# A minibinder against an NTF2-related export protein

The target is the NTF2-related export protein-like from *Teleopsis dalmanni*.

Target sequence: MDPALKEQMSHQIADSFTKSYYGAMDKSREKVIDFYMDGFMIDWNEEYFRERETAQDFLLHKTPESEHEITSIMPVVKTTEKVKGITSMSVNAMGNVHYKGLGVKVFYQDFHLVKMGNDWKIYSTILRD

Starting minibinder sequence: MEYTKEEINIIKVAIFRFLFDKYGSISEETAKKILDPEFAKKYFEEHREEVQKYIDKYLKYLQ

Predicted structure:
């Protein structure tokens, strides 16, 4: 695959993924857990979640309502996947999040995504805000 | 020194992680500065050892 085309595709995947993920975080929080594959890991400000029930409870009940404004998205794809097509990638998102009752914070979030069929699922993520 | 677009992006990520670990949060003003490629380059060159540790962690994480 042409390296320039692969770079274009990775940006398209990252843009689509982050729009969907933060859209769910902000408007359909109960669906966010569905972005995660089995065996996932969430590192949320150094608090770790590896089980769906606990992560779902955290996302629904321990995290305030939010509105995300993404100011930068940076995909990274391993060089070794240029020939076989993209099956995994890192997506780094930075921006501002407005939490109801807490105000605005700068956030950084890294996603390690794995392609599963026609979907991109989170294998692991690190959030700092 | 000259960096590729991808290298600059990795440097920005590393600086964000370093600053969050060191200070617990980043101001909106600081975040805007780091997103400027020229500022990110200067910061990395002035704090090379500290930021390089985070670059290395990030690259290892991707493996």
């Amino acid at each position: 695959m042409d390296p320039a085309l692969k770079e274009q595709m990775s940006h398209q995947i990252a843009d689509s993924f982050t729009k969907s993920y933060y859209g769910a975080m902000d408007k359909s929080r109960e669906k966010v857990i569905d972005f995660y594959m089995d065996g996932f890991m969430i590192d949320w400000n150094e608090e770790y979640f590896r089980e769906r029930e606990t992560a779902q409870d955290f996302l629904l009940h321990k995290t305030p309502e939010s509105e995300h404004e993404i100011t930068s998205i940076m995909p990274v794809v391993k060089t070794t996947e240029k020939v076989k097509g993209i099956t995994s990638m890192s997506v780094n998102a930075m921006g501002n999040v407005h939490y109801k009752g807490l105000g605005v914070k700068v956030f950084y979030q890294d996603f390690h995504l794995v392609k599963m069929g026609n979907d991109w699922k989170i294998y692991s993520t690190i959030l700092r805000d | 020194m000259e960096y590729t677009k991808e290298e600059i992006n990795i440097i920005k990520v590393a600086i964000f992680r370093f600053l969050f670990d060191k200070y617990g949060s980043i101001s909106e003003e600081t975040a805007k500065k780091i997103l400027d490629p020229e500022f990110a380059k200067k910061y990395f060159e002035e704090h090379r050892e500290e930021v390089q540790k985070y670059i290395d962690k990030y690259l290892k994480y991707l493996q």

All structures and binding effects described here are computed predictions, not laboratory measurements.

## The loop and helices 2 and 4

What happens when S27F puts an aromatic ring into a binder loop? The mutant is disfavored by the calculation, so the starting design remains the incumbent, the best so far. Serine only grazes target V106, and with phenylalanine the binder cannot be placed reliably. So faint a contact does not explain the loss.

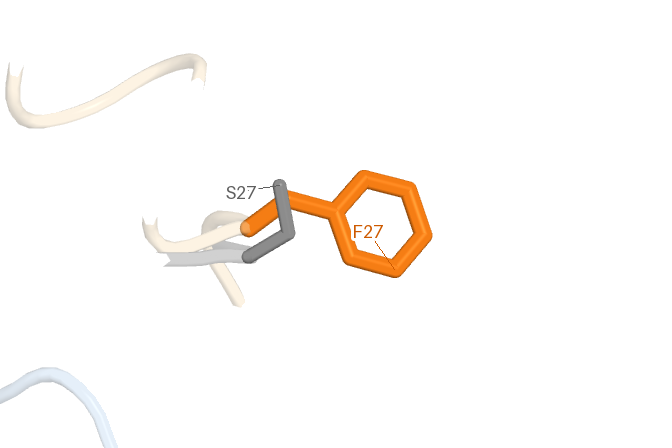
S27F, with the old side chain gray and the new one orange; target residues, blue in other close-ups, are too distant to appear. Dashes in these pictures mark polar contacts in a single prediction; only those that persist from model to model count as bonds in the text.

How about A31V, a small enlargement in helix 2? The calculation disfavors it. Alanine rests against target V106, whereas the mutant has no dependable pose. A branched side chain may crowd this spot, and valine also suits a helix less well.

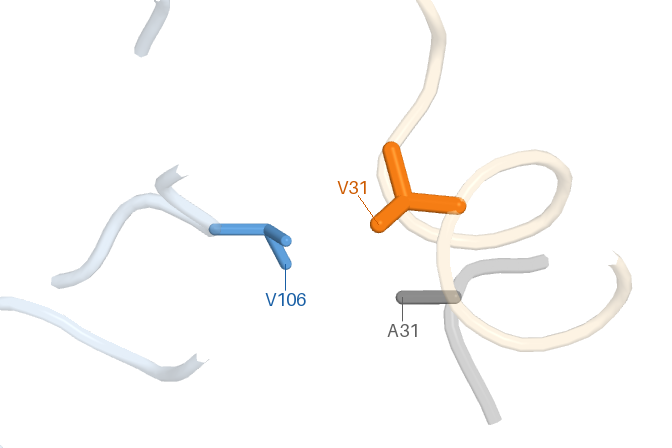
A31V beside target V106.

What does L62P do at the end of helix 4? It is disfavored as well. Leucine lies against target V76 while its backbone hydrogen-bonds to target K78. Proline leaves the binder's placement uncertain, plausibly because its ring constrains that backbone and lacks leucine's reach.

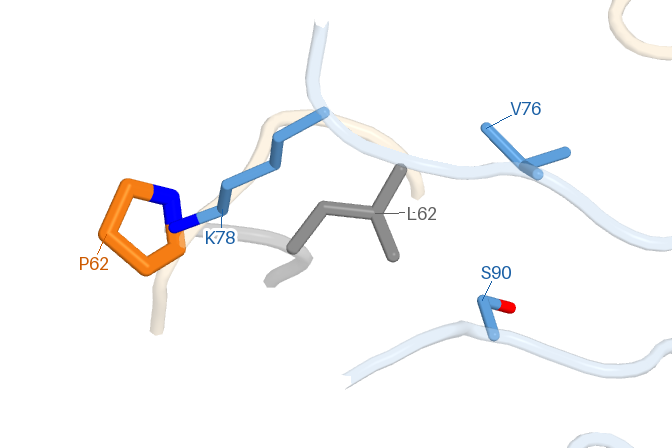
L62P laid onto the earlier pose, with target V76, K78 and S90.

## Helix 1 and the target's strands

How does the binder respond to F16Q and F20Y together? The calculation prefers the incumbent. Binder F16 covers target M94 and Y108, while binder F20 meets target V106, Y108, R128 and D129. No convincing pose emerges for the mutant. Added polarity may suit this partly nonpolar surface poorly, though neither change is tested alone.

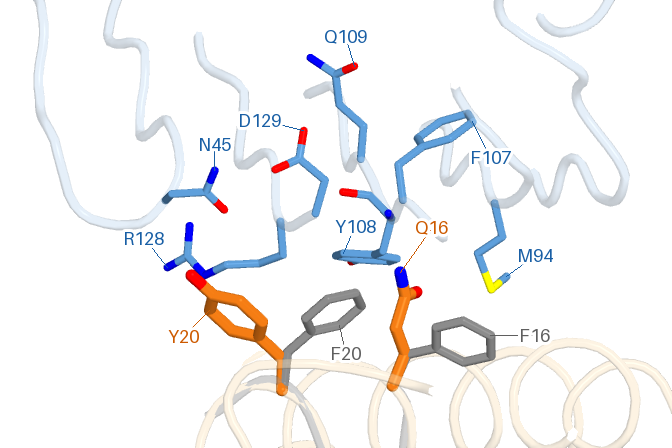
F16Q and F20Y laid onto the earlier pose, near target M94, Y108, R128 and D129.

And if F16H is paired with Q63M, at the binder's tail? This pair is disfavored, with no reliable placement. Histidine offers a smaller, more polar ring where phenylalanine meets target M94 and Y108. Binder Q63 bonds to target K78 through its backbone, which methionine could also do, so F16H is the likelier, though unproven, cause.

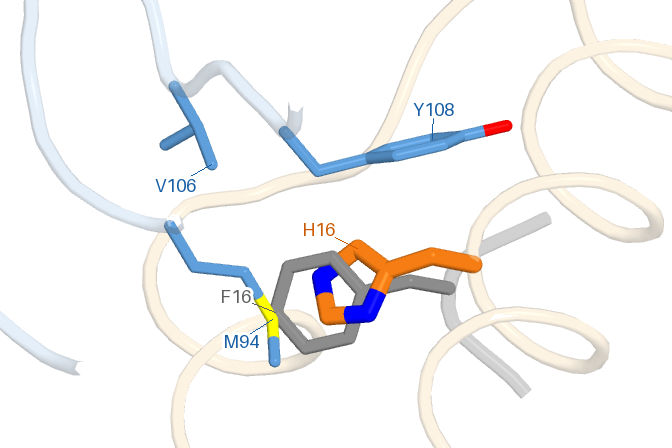
F16H with target M94, V106 and Y108.

What follows from reversing a charge with R17E? The calculation disfavors the reversal. Arginine leans on target Y108, while the glutamate mutant finds no trustworthy pose. Glutamate is shorter, and its charge may be unwelcome near target D110.

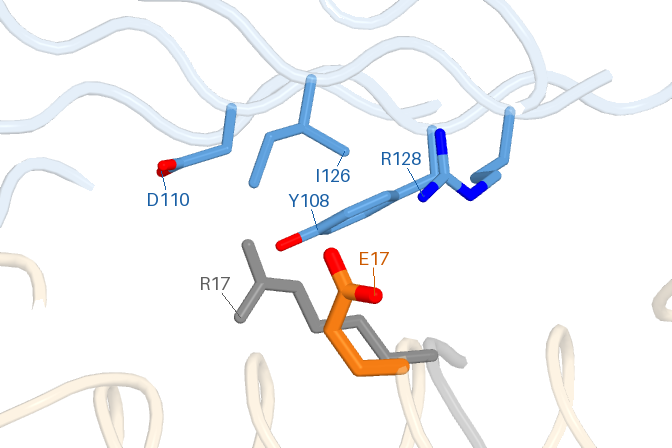
R17E with target Y108, D110, I126 and R128.

What about K12I, earlier in the same helix? It is strongly favored and becomes the incumbent. Lysine and isoleucine both contact target M74, and binder L35 even loses its contact with target M94. The gain therefore seems to lie in the character of the contact: a compact hydrocarbon can sit against methionine without bringing a charge along.

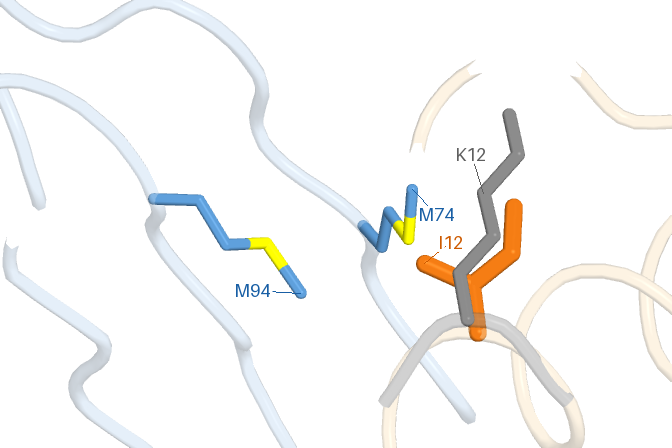
K12I with target M74 and M94.

With I12 in place, how do K5Q and R17H fare? The calculation strongly disfavors them and cannot settle on a pose. In the incumbent, binder K5 forms a salt bridge with target E7, and binder R17 lies along target Y108 and I126, close to the like charge of target R128. Losing the bridge, arginine's reach or both probably outweighs any relief from repulsion.

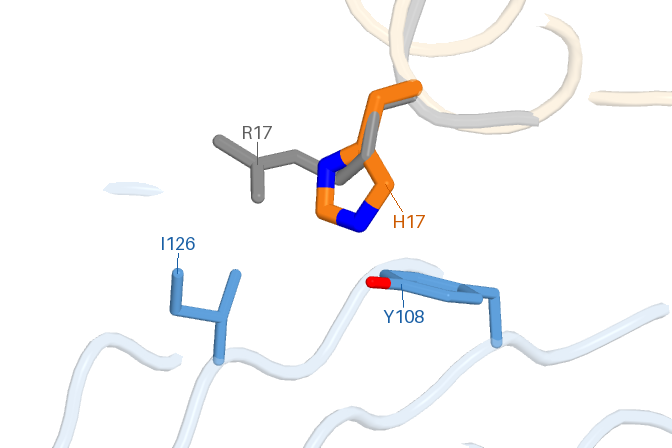
R17H laid onto the earlier pose, with target Y108 and I126.

## Helix 2 and the C-terminal end

What does E28I do in helix 2? The change is favored and joins I12 in the incumbent. Glutamate only brushes target N96 and V106, whereas isoleucine settles against V106. Valine has no charge or polar group to offer on its side chain, so a hydrocarbon is plausibly its better partner.

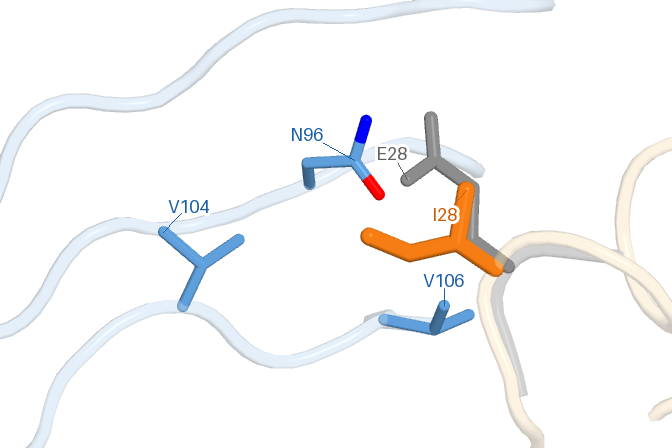
E28I with target N96, V104 and V106.

How do Y61F and Q63D fare at the far end of the binder? Together they are strongly disfavored. Tyrosine hydrogen-bonds to target D110 and S124. Phenylalanine loses those bonds, though it touches target D110, F111, H112 and I126 and makes a backbone hydrogen bond to H112. Binder D63 trades a backbone bond to target K78 for a salt bridge. The missing hydroxyl may cost more than these contacts repay, but the two changes cannot be separated.

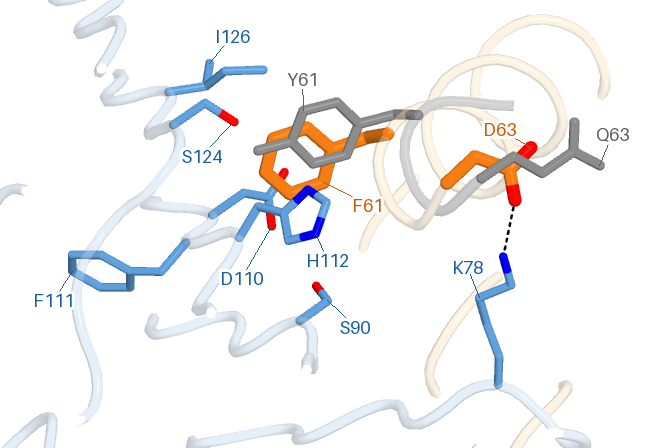
Y61F and Q63D with target K78, D110, H112 and S124.

What if the changes are E6N and Y61R instead? The calculation favors this mutant, and both are carried forward. Arginine retains hydrogen bonding to target S124, adds a bond to that residue's backbone, contacts target I126 and forms a salt bridge with target D110. Binder position 6 only skims the target before and after, and binder Q63 loses its bond to target K78. Charge pairing is an attractive explanation, although a contribution from E6N cannot be excluded.

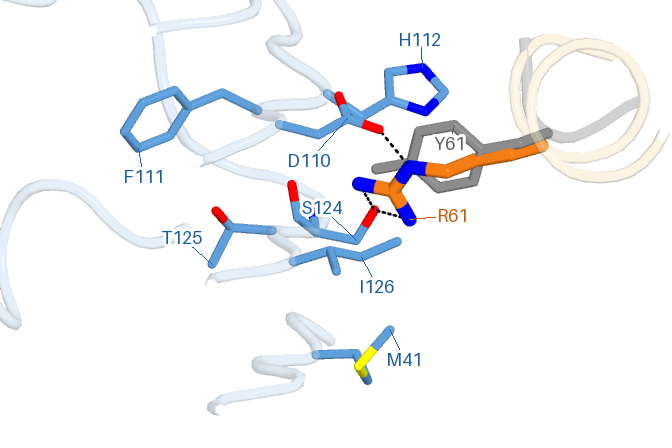
Y61R with target D110, H112, S124 and I126.

## The surface around target M74, M94 and V106

What comes of two conservative changes in helix 1, I12V and F16M? They are disfavored by a wide margin. Valine still reaches target M74, and methionine still meets target M94 and Y108. With the partners unchanged, the loss may reflect a poorer fit from the smaller valine, the missing ring or both.

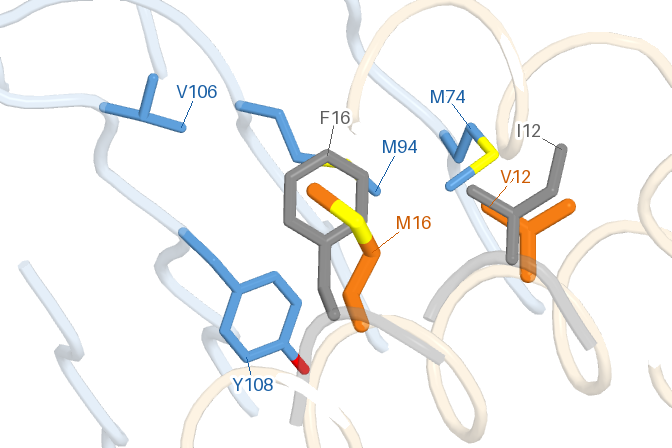
I12V and F16M with target M74, M94, V106 and Y108.

And I12L, which exchanges one isomer for another? The calculation strongly disfavors it. Leucine keeps the contact with target M74, and binder I10 and L62 gain contacts with target V76 and S90, respectively. The contacts do not explain the drop, but it suggests that isoleucine's shape matters beyond its nonpolar character.

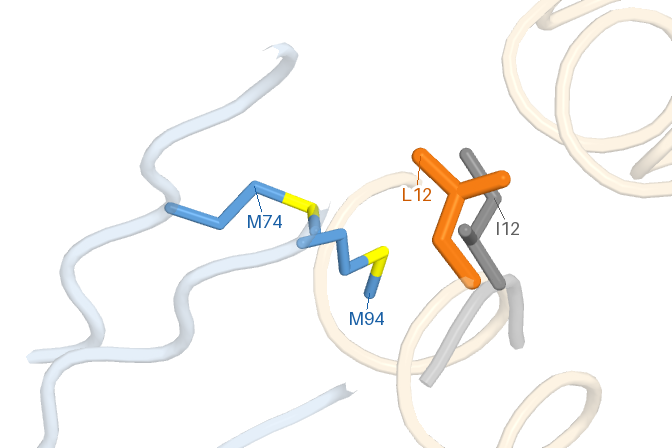
I12L with target M74 and M94.

What happens when I28E restores the original glutamate? This reversion is heavily disfavored. The binder adopts a different pose, in which position 28 leaves target V106, touches target M116 and hydrogen-bonds to the backbone of target G117. In this sequence, isoleucine appears to help hold the binder at its site.

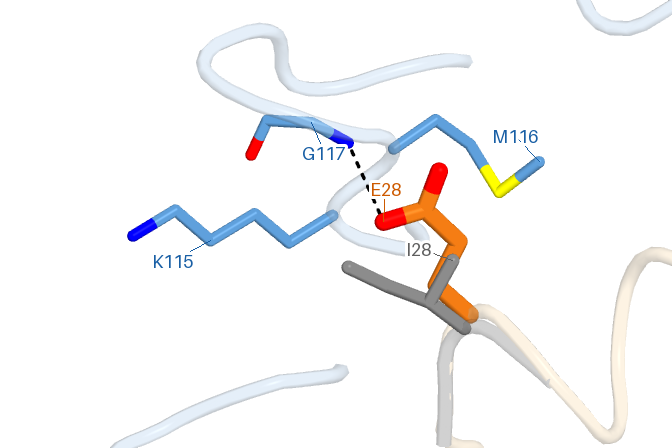
I28E with the old binder laid onto the new pose, near target K115, M116 and G117.

What if I28E comes with V13A? The calculation is about indifferent, and the incumbent stays. Binder E28 only grazes target N96 and V106, while alanine keeps valine's contact with target Y108 but loses target N92. Elsewhere, binder N6 and R61 gain hydrogen bonds to target V77 and H112, respectively, and binder I10 meets target V76. V13A apparently offsets the reversion, perhaps by letting helix 1 settle differently, so the value of I28 depends on its context.

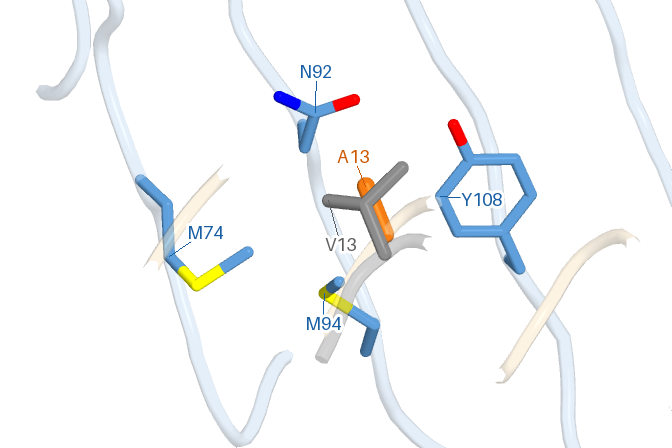
V13A with target M74, N92, M94 and Y108.

## The surface around target Y108 and D110

How does R17L, which removes a charge from helix 1, compare? It is strongly disfavored. Leucine avoids the like charge of target R128 and still touches target Y108, but no longer reaches target I126. Binder V13 also loses target Y108, and binder F20 and A31 lose target V106, despite new contacts earlier in helix 1. Arginine's length may help seat this whole face.

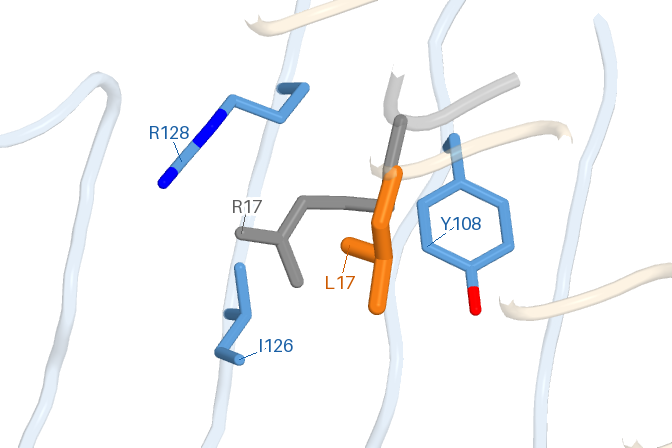
R17L with target Y108, I126 and R128.

What does F16L do on its own? The calculation comes down firmly against it, disfavoring it by a large margin. Leucine contacts target M94 and Y108 just as phenylalanine does, but binder A31 loses target V106, and new contacts earlier in helix 1 do not compensate. A broad, flat ring probably fits this surface better than a branched chain.

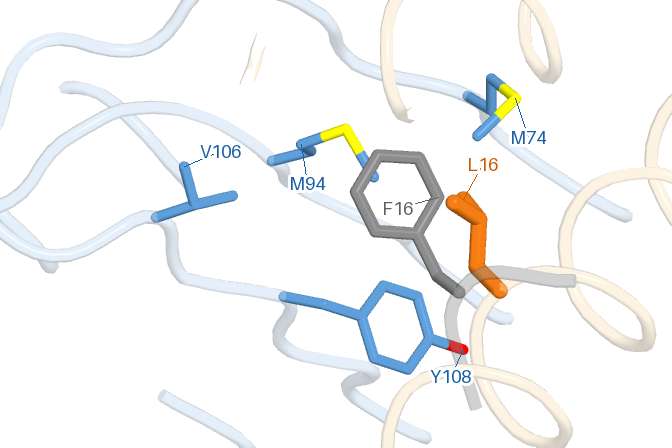
F16L with target M74, M94, V106 and Y108.

What if rings replace two arginines, through R17Y and R61H? The mutant is strongly disfavored and cannot be positioned with confidence. It gives up the side chains that span target Y108 and I126 and link target D110 with S124. Histidine, shorter and mostly neutral, is unlikely to reproduce the salt bridge, though either change could be responsible.

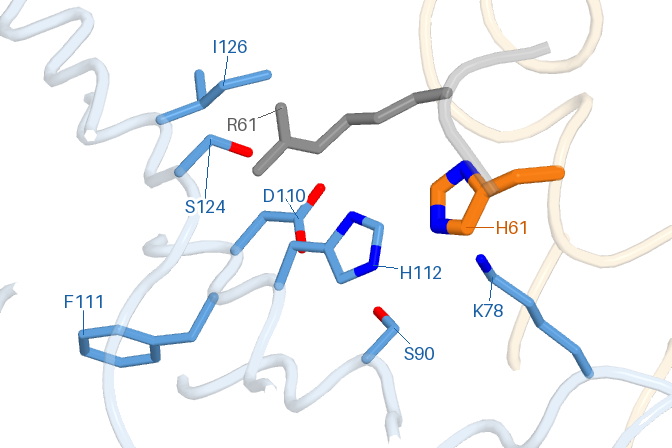
R61H laid onto the earlier pose, with target D110, H112, S124 and I126.

How do two tyrosines, F16Y and R61Y, fare? The calculation strongly disfavors the pair. Binder Y16 retains the contacts with target M94 and Y108, but Y61 only brushes target K78, D110 and H112, without arginine's salt bridge or hydrogen bonds. Binder R17 also loses target I126. Since Y61 makes hydrogen bonds in earlier designs, the extra hydroxyl at position 16 may be shifting the binder, although this pair cannot establish that.

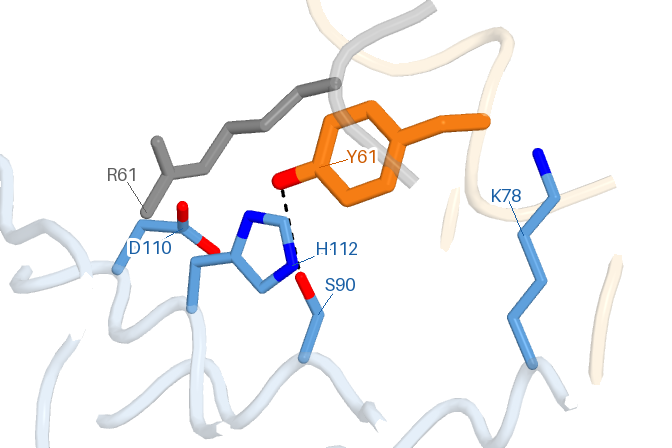
R61Y with the old binder laid onto the new pose, near target K78, S90, D110 and H112.

## The whole interface

The best design overall carries E6N, K12I, E28I and Y61R. The calculation strongly favors it over the start and predicts its interface with confidence.

Final sequence: MEYTKNEINIIIVAIFRFLFDKYGSISIETAKKILDPEFAKKYFEEHREEVQKYIDKYLKRLQ

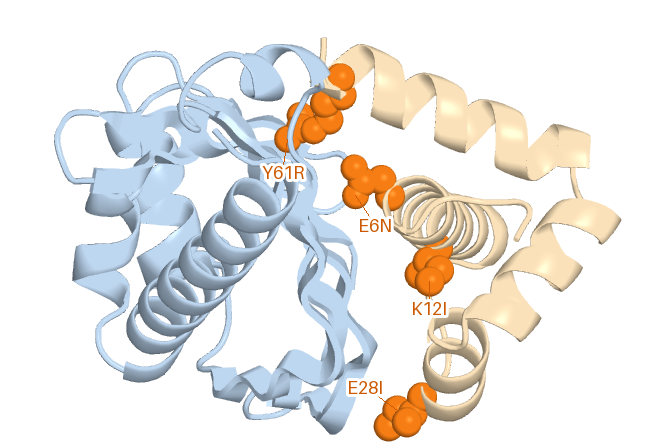
The final complex, with the target pale blue, the binder pale orange and side chains that differ from the start as orange spheres.

What, then, does this target want from a binder? The predictions favor closely fitted nonpolar side chains across its strands: isoleucine at binder position 12 against target M74, and phenylalanine at 16 over target M94 and Y108. Around target V106, the favored design keeps binder F20 and the small A31 and adds I28, although glutamate at 28 is tolerated alongside V13A.

They also favor long, charged side chains at two binder positions. Arginine at 17 reaches target Y108 and I126 despite the nearby like charge, and arginine at 61, favored together with N6, engages target D110 and S124. Supporting contacts come from binder K5 with target E7, binder Y58 with target S90 and N92, and the backbone of binder L62 with target K78.

The predictions argue against replacing binder F16 or R17, adding bulk at 27 or 31, putting proline at 62, or removing the polar group at 61, though some of that evidence comes from paired changes. Similar chemistry is no guarantee here: even leucine in place of isoleucine at 12 is predicted to cost a great deal.